# Antibody variants against a putative acyl carrier protein from Nocardiaceae

The target is a putative acyl carrier protein (ACP) from Nocardiaceae.

Target sequence: MTAVADAAVAERVRGLIQRMAPDAQATAEDSQRLIEDLGFDSLRLMELTVVLERSFDLPRYRPEQLVGVRRVGEVVTLVTGTLAAEGRA

Starting antibody Fv, numbered sequentially along each chain: VH: QITLKESGPTLVKPTQTLTLTCTFSGFSMSTRGADVSWIRQPPGKALEWLASIDYDDDTDNNPSLKSRLTVTKDTSKNQVVLTMTNMDPVDTATYYCARLEEYGMWIRYFGIWGQGTLVTVSS VL: DIQMTQSPSSLSTSVGDRVTITCRASQDIHISLAWYQQKPGKAPKLLIYAASTLQSGVASRFSGSGSGTDFTFTISSLQPEDVATYFCQQGSGIVLTFGQGTKLEIK

Co-folded model of the target and the binder:
């Protein structure tokens, strides 16, 4: 996966997370935790997964694919990894 | 088989610091998805979540108890330690450690609990 | 914090009866709700997670339903060993909170 393509995807993912966080924040930084630092709850997280799936035209994520995804940067890695896997299919 | 067991003092005087150890087996905290939490239950009352620690040493404390709580872990010993400062008689409760489970990233629950240890705060 | 309110606070019924306990969240928690059984002097035991998913090894007479703010826990046919206190728990917000409990007894 190219560094330019990854950066563009990461920026889009962070932007989506920032816009969907219940508390206004200056930015969504990779180290921030979705629940504890950004204030997401279960409903908002479910909505975020739907928005990501639609924005990047992804298959619906199964719960086991989401285990341990807690930080902004981990969402970025989830999405970039999914795009990479599909690009090679 | 996953197990957890609480250990520590059963009697503490007001103002003292409580230190409890949770020793677990059957899982590792070296990978994601395996958090340990502390929960307490005053006699005859509802359960209250105190704090959690994840695989990466990130901790979250109940804001109602804020700076009184510290949670640490020793992955090599399969132990999680709760420290609670400035104990008061209202803190008398059974203290549990439990494994915090996830289903997706938006559903959290306590799958396996320790047997609990009663801590009495009294002069 | 998300408050969890259970109803009823106590219930006495007969072996073989259908038991229903409700739990209401102070805000929408989607399906981030679990049910626990606690016998005197013992730790809680997980019965149901994700509102309706039965934990492995739990008897099929236990079930749960609901989403959003209103949740129901059901025992289809009460057995003597089901005498316990039952709690709901939400896992949606930063602070994890429990209902006050429902004490279930046999007449």

The structures here are modeled, and every effect on binding is a prediction drawn from them, not a measurement.

Step 1. Heavy-chain R108M, in CDR-H3, is predicted to bind worse than the starting design, which remains the incumbent. The arginine rests against I35 on a target helix. Methionine might seem a natural partner for isoleucine, but the variant cannot be placed reliably on the target. The result suggests that arginine's reach or charge matters here as well as its nonpolar stem.

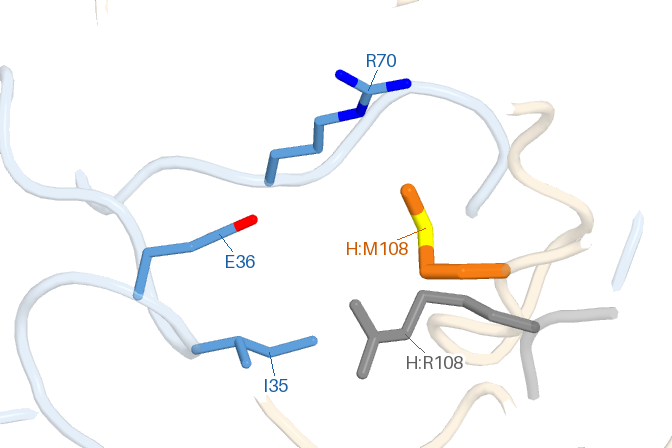
Heavy-chain R108M, with the old side chain in gray, the new one in orange, and target I35, E36 and R70 in blue. In every panel, a dashed line is a polar contact in that particular model; the text follows the consensus of the predictions, so the two can differ.

Step 2. Heavy-chain R32S, in CDR-H1, is predicted to be neutral, and the incumbent stays. Arginine lies against target G68 and forms a salt bridge with target E74, whereas serine only grazes G68. The ion pair appears dispensable, as can happen when water solvates the separate charges well.

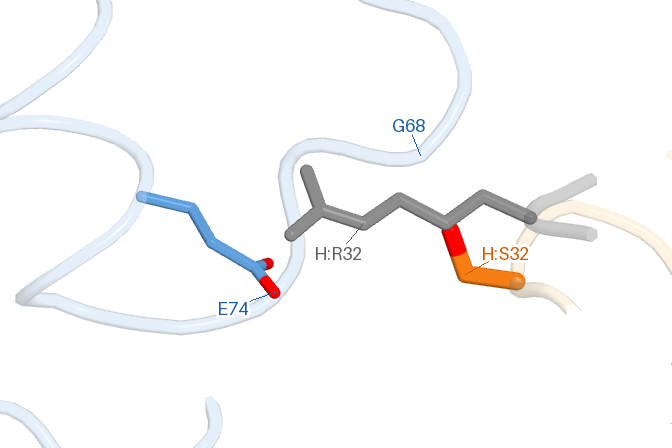
Heavy-chain R32S beside target G68 and E74.

Step 3. Light-chain I29H, in CDR-L1, is computed to be unfavorable and is dropped. Isoleucine makes only a glancing contact with target S42, and the histidine variant has no dependable bound structure. So marginal a contact does not explain the loss, though the isoleucine may help support its own loop.

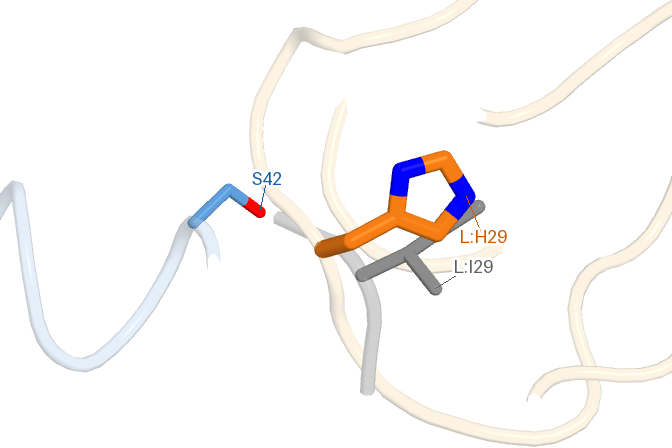
Light-chain I29H near target S42.

Step 4. Heavy-chain Y103E, in CDR-H3, comes out behind the incumbent in the prediction. Tyrosine lies against target P63, a familiar pairing of an aromatic face with a proline ring. Where glutamate would sit is uncertain, but a carboxylate is probably a poor match for this nonpolar surface.

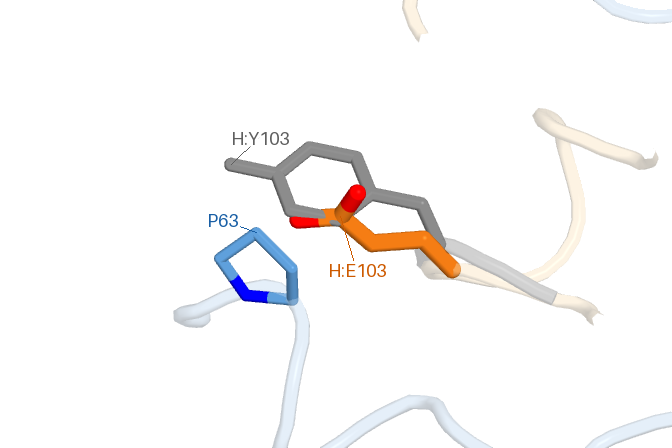
Heavy-chain Y103E, overlaid on the incumbent's pose, with target P63.

Step 5. Heavy-chain R32D with light-chain D28W and S92K is predicted to be strongly deleterious, and none of the three is kept. In the incumbent, heavy-chain R32 pairs with target E74, light-chain D28 touches target L43, and light-chain S92 hydrogen-bonds to both the backbone and the side chain of target S42. The model cannot place the variant with confidence. Repulsion from E74 and crowding around S42 and L43 are plausible causes, but no single mutation can be blamed.

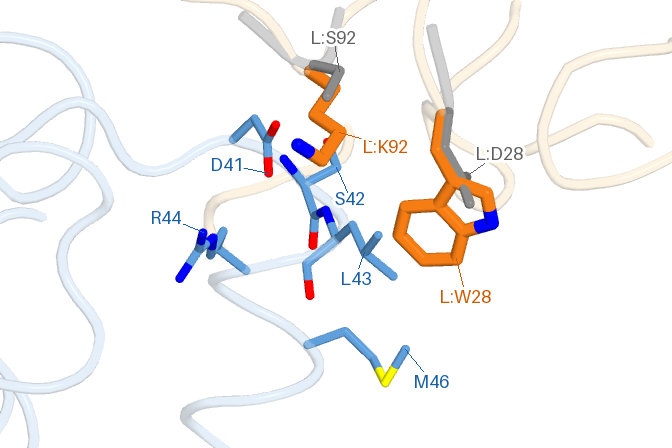
Light-chain S92K and D28W, overlaid on the incumbent's pose, with target D41, S42, L43, R44 and M46.

Step 6. The heavy-chain combination R32K, D58Y and Y103D is less likely to bind, by the model, and is set aside. It keeps a positive charge at position 32 but removes the carboxylate that pairs with target R71 and the ring that covers target P63. Its own contacts are unresolved. An acid at position 103 echoes step 4, although the effects cannot be separated here.

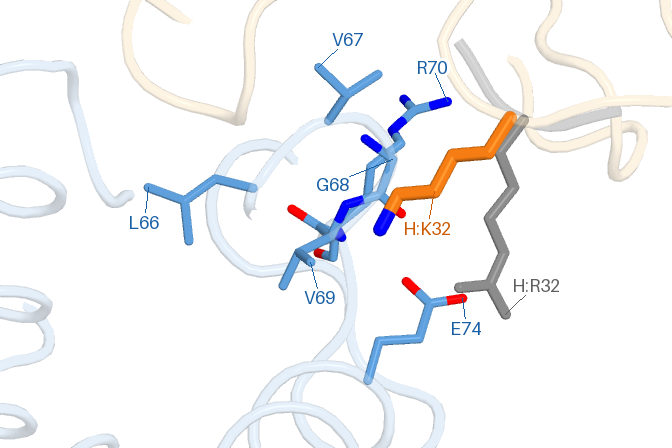
Heavy-chain R32K, overlaid on the incumbent's pose, with target L66 through R70 and E74.

Step 7. Light-chain S92Y, in CDR-L3, is predicted to bind far worse, so the serine stays. Serine sits close enough to target S42 for their backbones to hydrogen-bond, while the tyrosine variant yields no trustworthy arrangement. A large side chain probably prevents this close approach, which would also fit the lysine in step 5.

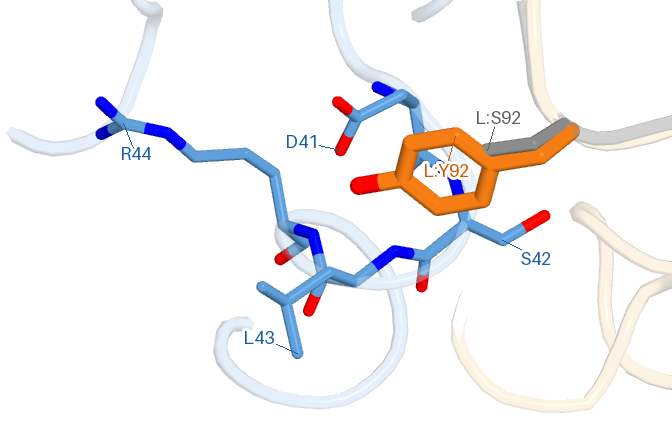
Light-chain S92Y, overlaid on the incumbent's pose, with target D41, S42, L43 and R44.

Step 8. Heavy-chain W106M, in CDR-H3, is computed to be unfavorable and is not retained. Tryptophan spreads across target S42, L45, M46 and L66, and its backbone hydrogen-bonds to S42. The methionine variant's contacts cannot be assigned, but hydrophobic character alone seems insufficient at this position.

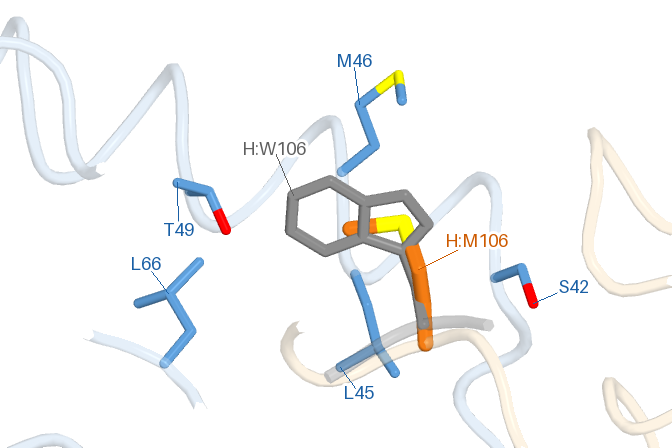
Heavy-chain W106M among target S42, L45, M46, T49 and L66.

Step 9. Heavy-chain D35R, in CDR-H1, is predicted to bind far better and becomes the incumbent. Aspartate forms a salt bridge with target R70. Arginine pairs instead with target E36 and lies against R70 despite their like charges. Elsewhere, light-chain S32 gains a hydrogen bond to target S42, and heavy-chain R32 loses its packing against target E74. The benefit may come from giving E36 a positive partner on an otherwise acidic part of the antibody.

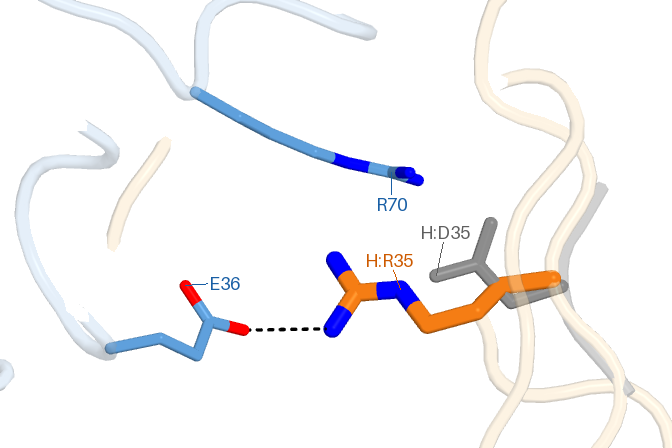
Heavy-chain D35R with target E36 and R70.

Step 10. Heavy-chain G33Q with light-chain H30K and G91I comes out far behind in the prediction, leaving the incumbent in place. Before mutation, the backbone of heavy-chain G33 hydrogen-bonds to target R70, light-chain H30 leans on target M46, and light-chain G91 brushes target S42. No reliable complex emerges afterward. Replacing glycines could crowd the interface or strain the loops, but the lost histidine contact could also contribute.

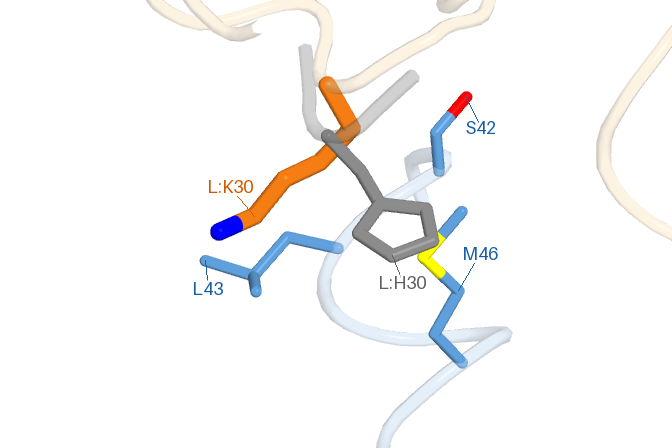
Light-chain H30K beside target S42, L43 and M46.

Step 11. Heavy-chain D58A, in CDR-H2, is predicted to be beneficial and is carried forward. In the incumbent, the aspartate forms salt bridges with target R33 and R71, while alanine keeps only the packing against R33. These contacts do not explain the gain. Possibly the ion pairs fail to repay the cost of holding a carboxylate among the other aspartates of this loop.

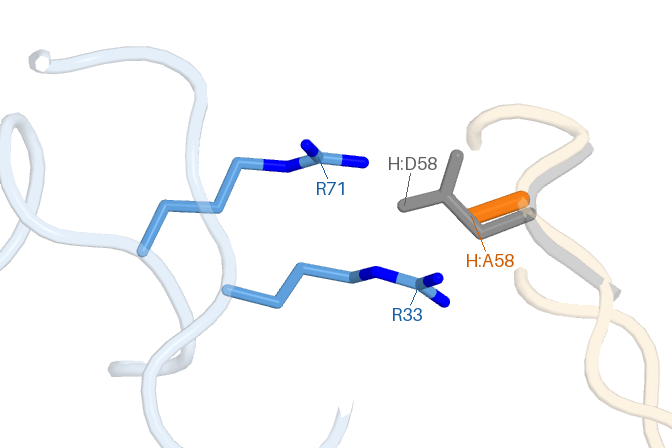
Heavy-chain D58A with target R33 and R71.

Step 12. Heavy-chain R35G and A58D with light-chain G93R are together computed to be unfavorable, and the incumbent stands. Glycine gives up the contacts with target E36 and R70. The restored aspartate bridges target R33 and R71 but sits near the like charge of E36, and the light-chain arginine pairs with target D41. Heavy-chain G33 also loses its hydrogen bond to R70, and heavy-chain D60 its salt bridge to R33. The new ion pairs and some added CDR-H3 packing apparently do not compensate.

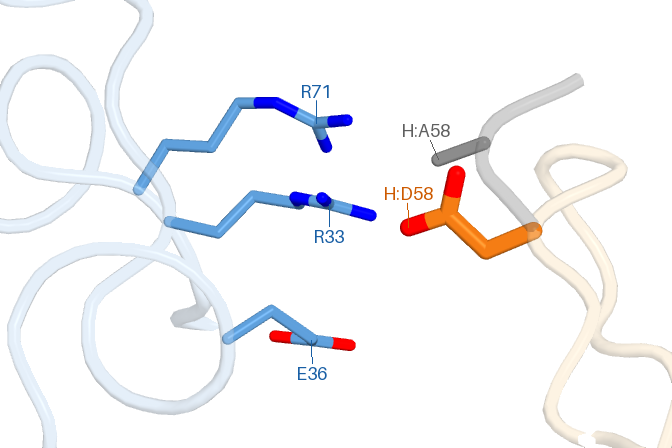
Heavy-chain A58D with target R33, E36 and R71.

Step 13. Light-chain G93R alone is predicted to be deleterious and is discarded. Glycine only skims target I35, whereas arginine forms a salt bridge with target D41, and heavy-chain R108 gains one with target E36. However, light-chain S32 loses its hydrogen bond to target S42, and light-chain I94 its packing against I35. The added charge pairs seem to come at the expense of the light chain's fit.

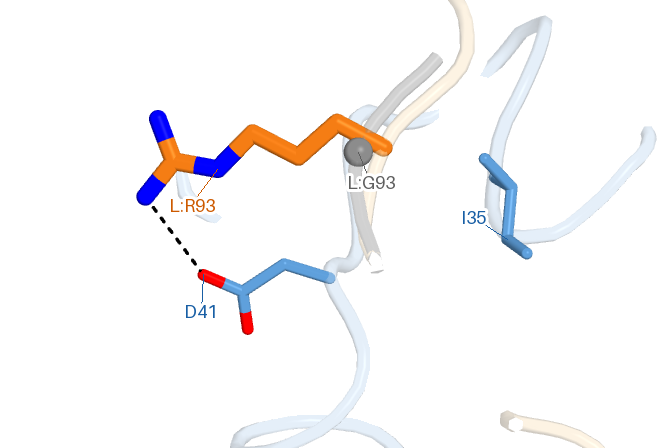
Light-chain G93R near target I35 and D41.

Step 14. Heavy-chain W106Q comes out level in the prediction, so the incumbent keeps tryptophan. Glutamine preserves the backbone hydrogen bond to target S42 and the packing against S42 and L45, but gives up target M46, T49 and L66. Light-chain H30 and S92 settle against S42, and heavy-chain R108 pairs with target E36. These adjustments may offset the smaller footprint, though the contacts leave unclear why glutamine is tolerated and methionine is not.

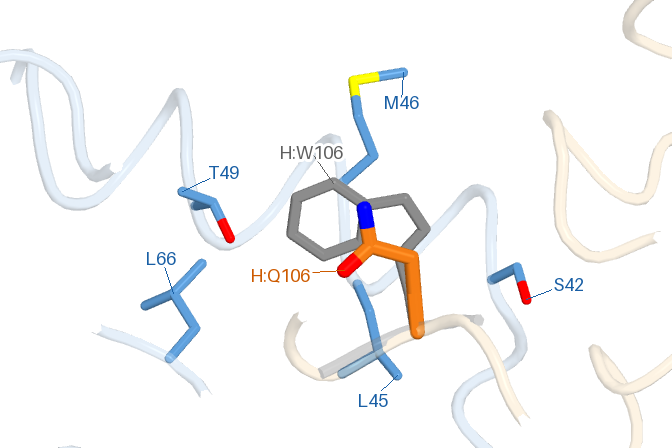
Heavy-chain W106Q among target S42, L45, M46, T49 and L66.

Step 15. With heavy-chain Y55N and D60T and light-chain I94A, the antibody is more likely to bind, by the model, and becomes the incumbent. Asparagine hydrogen-bonds to target R70, which tyrosine scarcely reaches. Threonine trades a salt bridge with target R33 for a hydrogen bond and removes a negative charge beside target E36, while the backbone of heavy-chain T59 also engages R33. Alanine contacts E36 where isoleucine contacted target I35. Less repulsion and better hydrogen bonding are plausible reasons, but the credit belongs to the set.

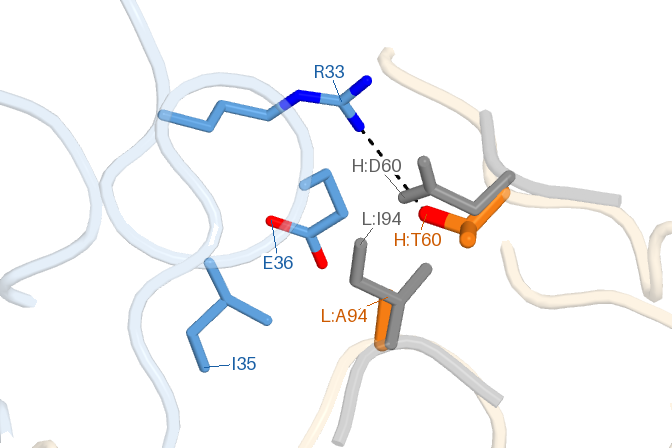
Heavy-chain D60T and light-chain I94A with target R33, I35 and E36.

Step 16. Heavy-chain D56T, in CDR-H2, is predicted to bind about as well as the incumbent and is not adopted. A salt bridge with target R71 dwindles to a faint contact, while heavy-chain T60 gains a hydrogen bond to target E36. Either the changes balance or the bridge contributes little.

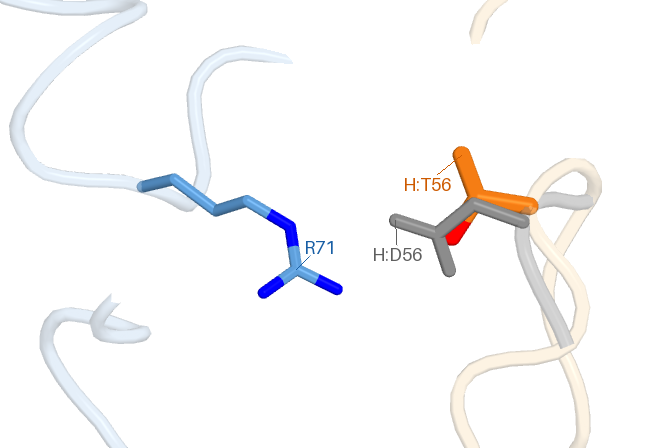
Heavy-chain D56T beside target R71.

Step 17. Heavy-chain W106V is predicted to bind worse, and tryptophan stays. Valine retains the backbone hydrogen bond to target S42 and touches S42, L45 and M46. It lacks tryptophan's hydrogen bond to target T49 and its reach to target P63 and L66. Heavy-chain I107 also loses contact with M46, and the light chain's contacts shift around target L43. A short, branched side chain probably covers this helical surface too poorly.

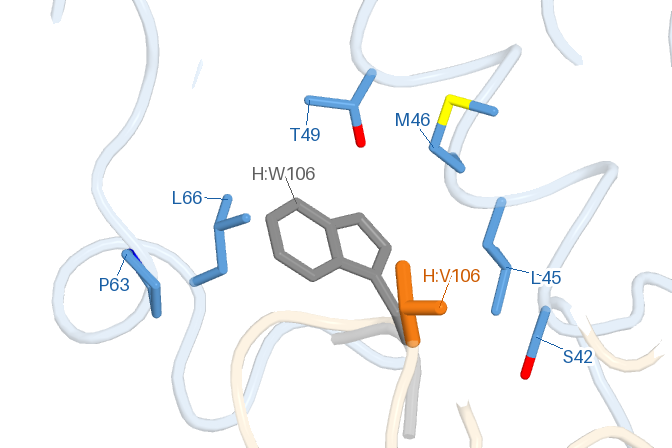
Heavy-chain W106V among target S42, L45, M46, T49, P63 and L66.

Step 18. Heavy-chain A58D is predicted to be neutral, and the incumbent keeps alanine. Aspartate exchanges packing against target R33 for a salt bridge with target R71, and heavy-chain T60 gains a hydrogen bond to target E36. The contrast with step 11 suggests a dependence on context: with heavy-chain D60 gone, the loop may accommodate this charge more easily.

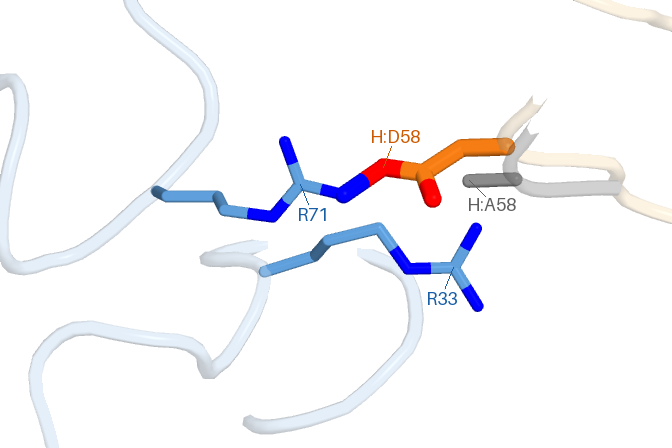
Heavy-chain A58D with target R33 and R71.

The best design overall is that of step 15, which is predicted to bind far better than the start and has a confidently modeled interface. It carries heavy-chain D35R, Y55N, D58A and D60T, together with light-chain I94A.

Final sequence: VH: QITLKESGPTLVKPTQTLTLTCTFSGFSMSTRGARVSWIRQPPGKALEWLASIDNDDATTNNPSLKSRLTVTKDTSKNQVVLTMTNMDPVDTATYYCARLEEYGMWIRYFGIWGQGTLVTVSS VL: DIQMTQSPSSLSTSVGDRVTITCRASQDIHISLAWYQQKPGKAPKLLIYAASTLQSGVASRFSGSGSGTDFTFTISSLQPEDVATYFCQQGSGAVLTFGQGTKLEIK

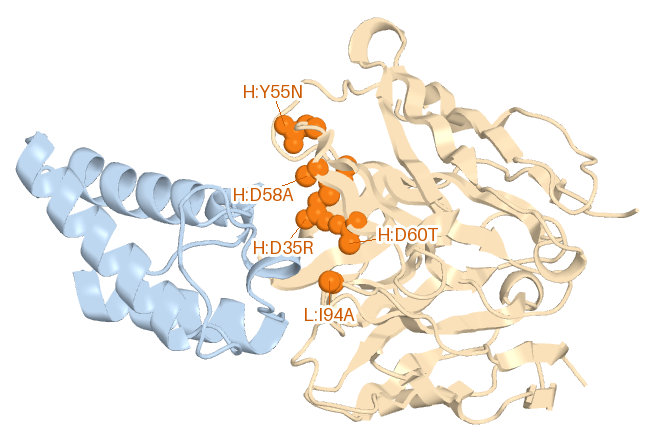
The final complex, with the target in pale blue, the antibody in pale orange, and side chains that differ from the start as orange spheres.

On the target's charged patch, the predictions favor a mixed surface over a heavily acidic one. Arginine in place of aspartate at heavy-chain 35 gives the largest computed gain. In the final model it lies against target R70, although its earlier salt bridge to target E36 is no longer seen. Heavy-chain D54 and E102 pair with R70, and heavy-chain G33 and N55 hydrogen-bond to it. Near target R33 and E36, small uncharged residues suit the model: alanine at heavy-chain 58, depending on its neighbors, and heavy-chain T60 and light-chain A94, which are supported only as part of a set.

On the nonpolar helical surfaces, the predictions favor keeping heavy-chain Y103 against target P63, heavy-chain R108 against target I35, and heavy-chain W106 across target L45, M46, T49 and L66. Glutamine is tolerated at 106 in the one background tried, while methionine and valine are not. Around target S42, they favor small light-chain residues, with S32 and S92 supplying hydrogen bonds and G93 alongside.

The changes to avoid, by the model, are bulk at light-chain 92 or 93, histidine at light-chain 29, and an acid at heavy-chain 103. Salt bridges alone are a poor guide to predicted binding, since those to target R71 and E74 can be lost without evident cost and a new one to target D41 accompanies a computed loss.